# Designing a nanobody against a YceI-like protein

The target is a lipid/polyisoprenoid-binding YceI-like domain-containing protein from Halomonadaceae.

Target sequence: MYEMKRMGRRAAGVVALGLAALPWAAQADWQLDPARSHVEATITEITSSGESVAHRHALKRMDGHIAEDGTLRLPVRLNQTDVLEQLGDLPPWMESLSDTELTTVVTQLDPSVLENLPVGESRTETLMLSVKDGDASQQEPLKVRFTRESEGEIRVRNAEAVALDGQVIMQNQTARTVLGLLGYQQIDDEVPVELDAVLVDR

Starting nanobody, numbered sequentially: QVKLEESGGGLVQAGGSLRLSCAASGRTLVFLYDGWFRQTPGKERELVAAILSIEGFTHYADSVKGRFTISRDNAKSTVYLQMNSLKPEDTAVYYCAADDVPEKKTYWGPGTQVTVSS

Modelled complex:
Amino acid sequence: MYEMKRMGRRAAGVVALGLAALPWAAQADWQLDPARSHVEATITEITSSGESVAHRHALKRMDGHIAEDGTLRLPVRLNQTDVLEQLGDLPPWMESLSDTELTTVVTQLDPSVLENLPVGESRTETLMLSVKDGDASQQEPLKVRFTRESEGEIRVRNAEAVALDGQVIMQNQTARTVLGLLGYQQIDDEVPVELDAVLVDR
Amino acid sequence: QVKLEESGGGLVQAGGSLRLSCAASGRTLVFLYDGWFRQTPGKERELVAAILSIEGFTHYADSVKGRFTISRDNAKSTVYLQMNSLKPEDTAVYYCAADDVPEKKTYWGPGTQVTVSS
């Protein structure tokens, strides 16, 4: 009994050394590479005559940082969308409009999922996306595939064909306003999306 | 067809207040902004205040900042301009405007006279 307690101290010392060696490797600072991170959505407008017209839209230059607790915040700004091209030349007093934050998408990912992913391997996760709508938030699941392409790069793609609910989108006041500026009064129930993003270790 | 009509103009003493209203009819599309402009004889129309369809964004000319407030009631399709601490320099014809991005067209009301006496 006594000798096992003393050997337990040696085992505790080995555990403490192992913990000291691991913490810095476990604190990789994963963030989106804006140059290689985008989402494409196909929004089908239902015209006043009942005709369905598909429009492809992109959210480009996605930027976000995965915190130590696994929280990822993705601010979505008007200038990351193609809406500004439809607005044309803006008066000088509207110069700050391009930087308007339309919403923030928040999701959670256990950091160990990324840390424990070997180079050349893939892992599928379902992310719960929280999208702000005034005082409320809307929850949307998105099934994504993480592929570790190198020590410092992880590619993120939707794991399967995925579509957002067009009726849920139209319940969001900011989304209705943006779609209205594009001239869309009614949209189809299905909004197919394609995610292609890169996380880099900084 | 979009039609805009102003009301609430008139004669007021300096330091007084007026509330202008702009009622819209035939509005089927989301506009980029609703705005108030004013014009004195021999000068171009100048922007006074604007409220964007994107929530939370308003703009004011420096000459009216802190005295005028633009607001919108979507249920009534009406835009307001609350004008406080009026000065003789605020005397003008006031026009409401709506900027229709899809049509690349600005709609104007016929204007309402505001006269501020010293």

Every structure and change in binding described here is predicted, not measured.

## Design 1

Problem: The starting nanobody is our template until a design improves on it. In its CDR1, L32 rests against target M94, and Y33 against W93 and M94. True or false: L32Y+Y33A would cost some predicted binding.

Solution: True, a great deal, and no reliable complex emerges. Losing the ring at 33 or crowding position 32 could be responsible.

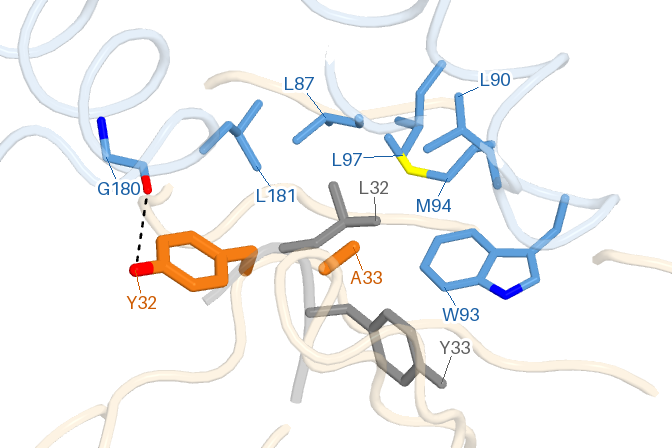
L32Y+Y33A near target W93 and M94, with old side chains gray, new ones orange and target residues blue. Only one of the repeated predictions is pictured each time, with dashes for its possible hydrogen bonds; the description keeps to bonds found in a majority of the models.

## Design 2

Problem: Binder V30 contacts target G180 and L181, and binder I54 also meets L181. How does V30S+I54V bind compared with the template?

Solution: Far more weakly, by prediction, with no dependable placement. Both substitutions remove nonpolar surface, probably uncovering target L181.

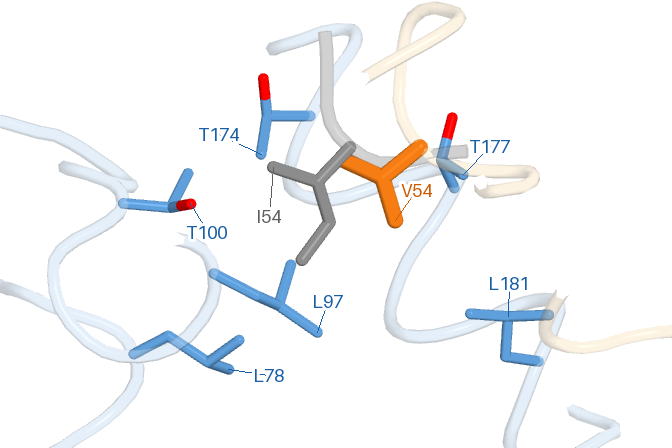
I54V near target L78, L97 and L181.

## Design 3

Problem: Binder T28 has no steady partner, while L32 touches target M94 and I54 touches target L181. Does T28M+L32V+I54R help, hurt, or do neither?

Solution: It hurts predicted binding badly, leaving the pose uncertain. Charged arginine in a hydrophobic spot is a plausible cause, though it is not tested alone.

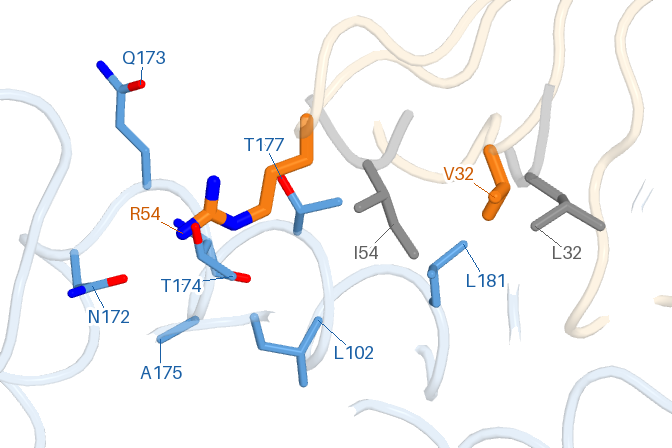
I54R+L32V laid onto the template's pose, near target L102, T177 and L181.

## Design 4

Problem: In CDR2, L52 lies against target W93 and L97; in CDR3, D100 makes no lasting contact. Where does L52F+D100S stand relative to the template?

Solution: About level in predicted binding, so the template stays. F52 additionally reaches target M94 and S100 remains free. An added contact need not bring a gain.

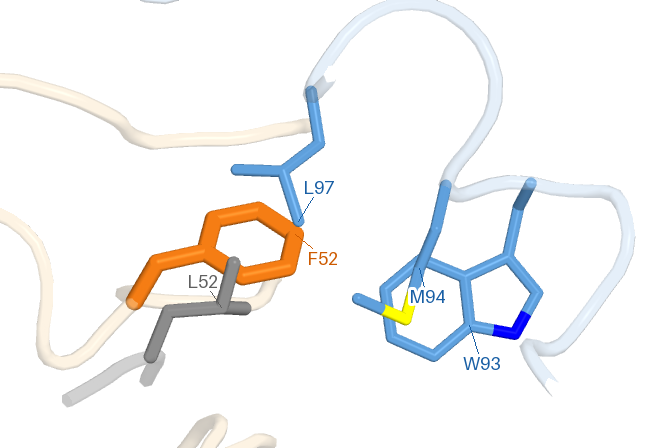
L52F beside target W93, M94 and L97.

## Design 5

Problem: Binder L32 meets target M94, and binder V101 meets target L87. True or false: L32I+V101A would cost binding.

Solution: False; predicted binding is roughly retained, and the template stays. I32 keeps target M94, A101 switches to target L181, and binder P102 settles against target G183, perhaps compensating for the smaller alanine.

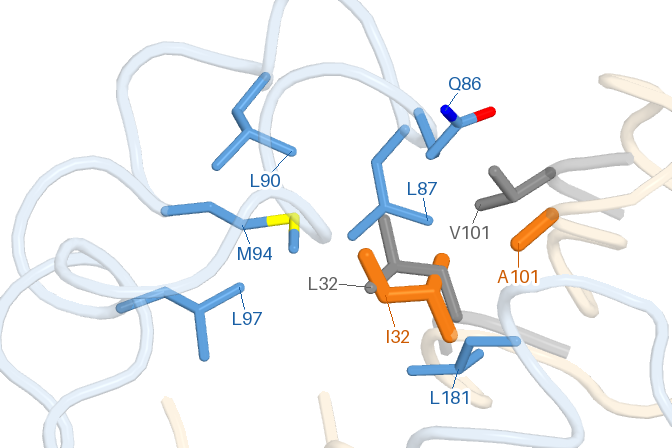
L32I+V101A near target L87, M94 and L181.

## Design 6

Problem: Binder L52 sits on target W93 and L97, while its neighbour S53 grazes target T177 and L181. How does L52I+S53A bind compared with the template?

Solution: It is predicted to bind more tightly and becomes the template. I52 adds target M94, A53 skims target T177, and binder E55 now meets target T100. Different branching and a lost hydroxyl may together seat CDR2 better.

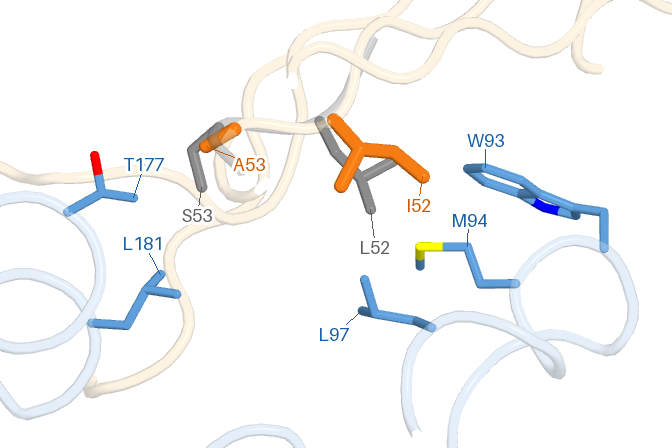
L52I+S53A near target W93, M94, L97 and T177.

## Design 7

Problem: Binder T28 hydrogen-bonds through its backbone to target Q185, and binder P102 brushes target L181 and G183. Is T28S+P102F helpful, harmful, or neutral?

Solution: Harmful to predicted binding. F102 rests on target G183, but S28 only grazes target Q185. The new packing may not repay the lost hydrogen bond and proline's rigidity.

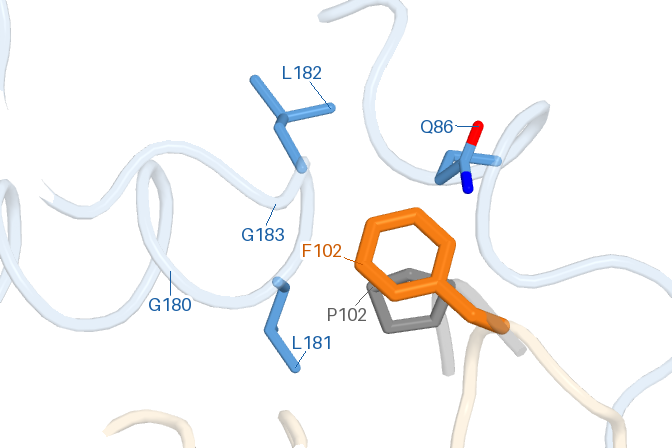
P102F near target L181, L182 and G183.

## Design 8

Problem: Binder I52 contacts target W93, M94 and L97, while binder A53 skims target T177. Where would you place I52W+A53Q against the template?

Solution: Far behind in predicted binding. W52 trades target W93 for L78, and Q53 presses on target T177. Binder I54 and P102 gain contacts, but L32 loses its hold on target L87. The added bulk probably shifts the fit.

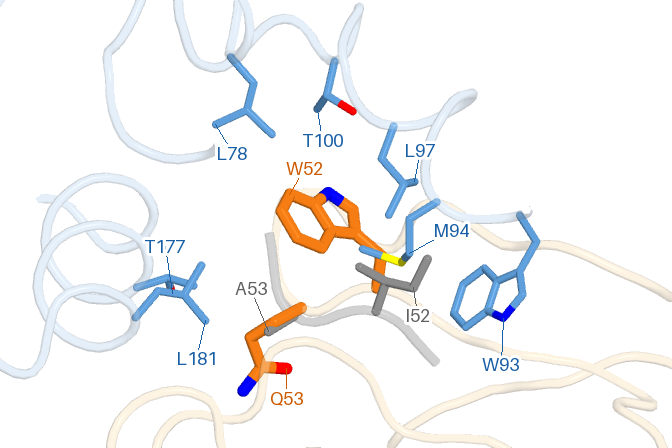
I52W+A53Q near target L78, W93, L97 and T177.

## Design 9

Problem: Binder I52 touches target W93, M94 and L97; in CDR3, D99 has no steady partner and P102 brushes target L181 and G183. True or false: I52F+D99L+P102A would cost binding.

Solution: True; the predicted loss is large, with no trustworthy pose. Design 4 tolerates F52, so suspicion falls on CDR3, where D99 might support the loop's shape.

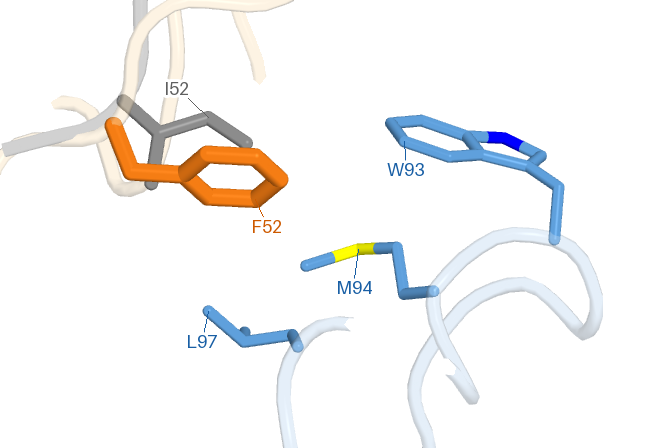
I52F beside target W93, M94 and L97.

## Design 10

Problem: Binder F31 just reaches target L181, and binder L32 lies against target L87 and M94. How does F31Y+L32M compare with the template?

Solution: Its expected binding is much weaker, and its placement is unresolved. Even these conservative substitutions may disturb a closely fitted CDR1.

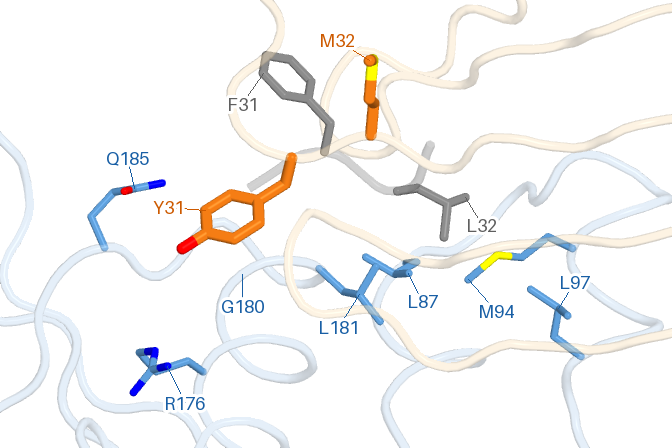
F31Y+L32M near target L87, M94 and L181.

## Design 11

Problem: Binder V101 leans on target L87, and binder P102 skims target L181 and G183. Does V101M+P102Q help, hurt, or do neither?

Solution: It hurts modelled binding greatly. M101 keeps target L87, whose backbone gains a hydrogen bond from binder K104, but Q102 finds no partner and binder Y33 loses target M94. Altering CDR3 may thus disrupt CDR1 packing.

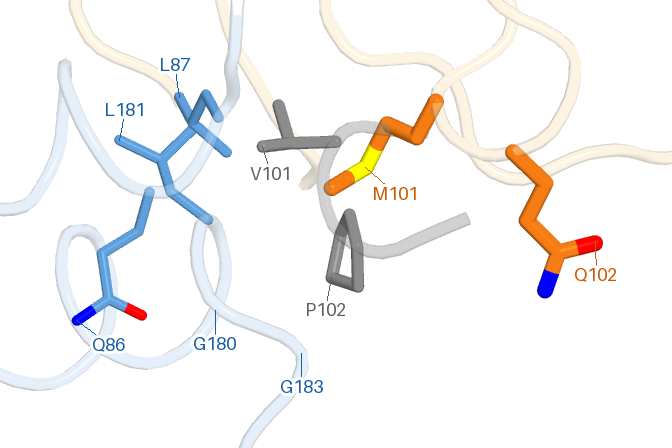
V101M+P102Q near target L87, L181 and G183.

## Design 12

Problem: Binder L32 contacts target L87 and M94; binder I52 contacts target W93, M94 and L97. Where does L32I+I52R stand relative to the template?

Solution: Far behind, by prediction. The binder adopts a different pose, with I32 disengaged and R52 hydrogen-bonding to the backbone of target Q86 and L87. Since design 5 tolerates I32, the likelier cause is a charge facing the hydrophobic patch.

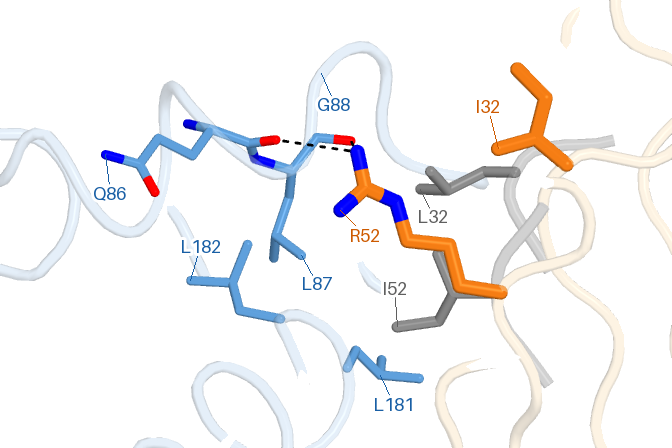
L32I+I52R near target Q86 and L87, with the template laid onto the new pose.

## Design 13

Problem: Binder E55 rests on target T100, binder F57 now lacks a steady contact, and binder P102 grazes target L181 and G183. True or false: E55Y+F57E+P102A would cost binding.

Solution: False; it gains predicted binding and becomes the template. Y55 lies against target T100, L102 and T174 and hydrogen-bonds to the backbone of E101 and L102. In the binder, E57 stays free, A102 touches only lightly, and L32 loses target L87. Tyrosine's ring and hydroxyl plausibly explain the gain, though no design isolates them.

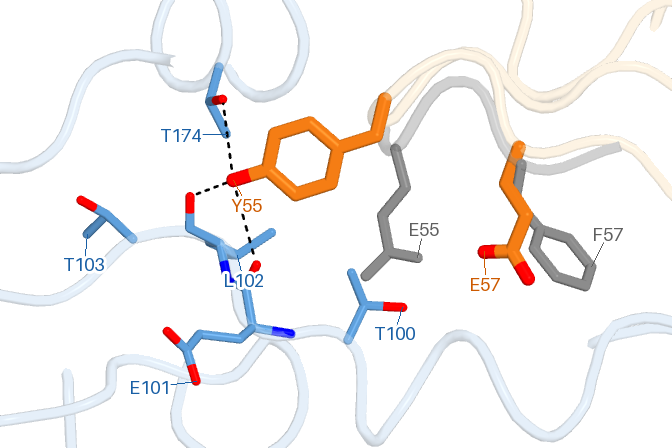
E55Y+F57E near target T100, E101, L102 and T174.

## Design 14

Problem: Binder F31 brushes target L181, and binder Y33 sits against target W93 and M94. How does F31Y+Y33L bind compared with the template?

Solution: Predicted binding is far weaker, with no reliable complex. Design 1 also removes the ring at 33, and design 10 also carries F31Y, so either change could be responsible.

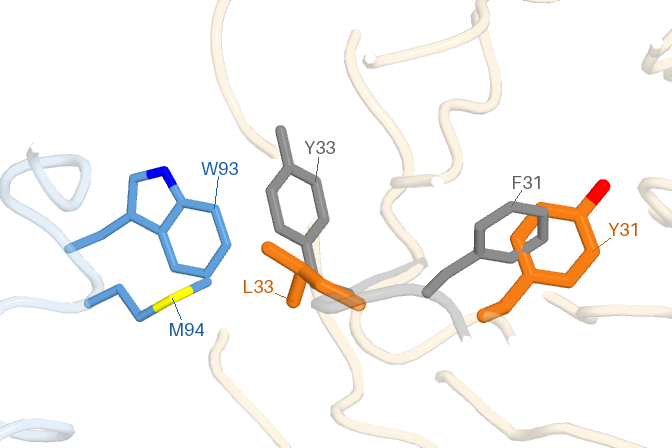
F31Y+Y33L laid onto the template's pose, near target W93 and M94.

## Design 15

Problem: Binder I52 meets target W93, M94 and L97, while binder D100 remains unengaged. Is I52F+D100S helpful, harmful, or neutral?

Solution: Helpful to predicted binding, and both substitutions are kept. F52 has the same partners and S100 has none. Binder A102 gains a backbone-to-backbone hydrogen bond with target L181, V101 adds target Q86, and I54 trades target L97 for L78, although binder L29 loses target Q185. The same residues are neutral in design 4, so their benefit probably depends on the intervening substitutions.

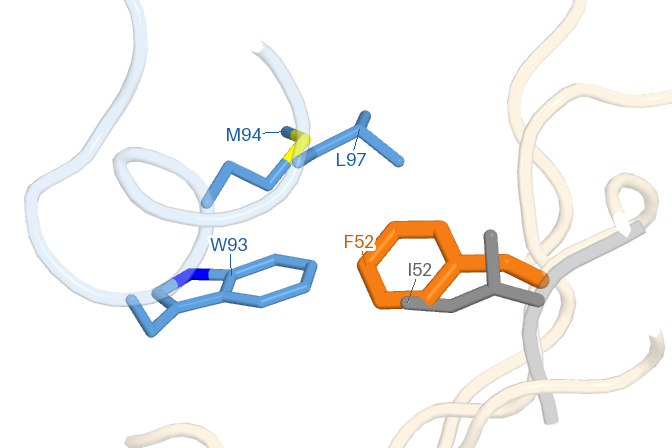
I52F beside target W93, M94 and L97.

## What the target wants

The best design, predicted to bind far better than the start, carries L52F+S53A+E55Y+F57E+D100S+P102A.

Final sequence: QVKLEESGGGLVQAGGSLRLSCAASGRTLVFLYDGWFRQTPGKERELVAAIFAIYGETHYADSVKGRFTISRDNAKSTVYLQMNSLKPEDTAVYYCAADSVAEKKTYWGPGTQVTVSS

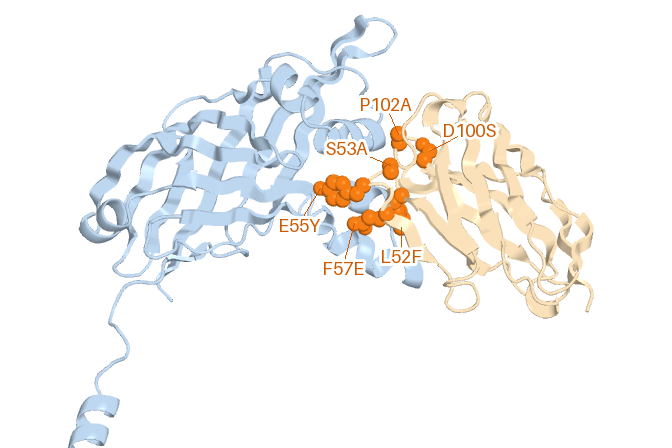
The final complex, with the target pale blue, the binder pale orange and substituted side chains as orange spheres.

The predictions favor hydrophobic cover for the target's helices. Binder Y33 and F52 share target W93 and M94, with L47, A50 and H59 also surrounding that tryptophan. Aliphatic side chains at binder positions 30, 32 and 54 cover target L181, and V101 meets target L87. They also favor tyrosine at 55 and small alanine at 102, both hydrogen-bonded to target backbone.

The predictions disfavor designs with arginine at 52 or 54, tryptophan at 52, large residues at 102, or replacements of binder V30, F31, Y33 or D99. Because every design combines substitutions, these individual preferences remain inferences.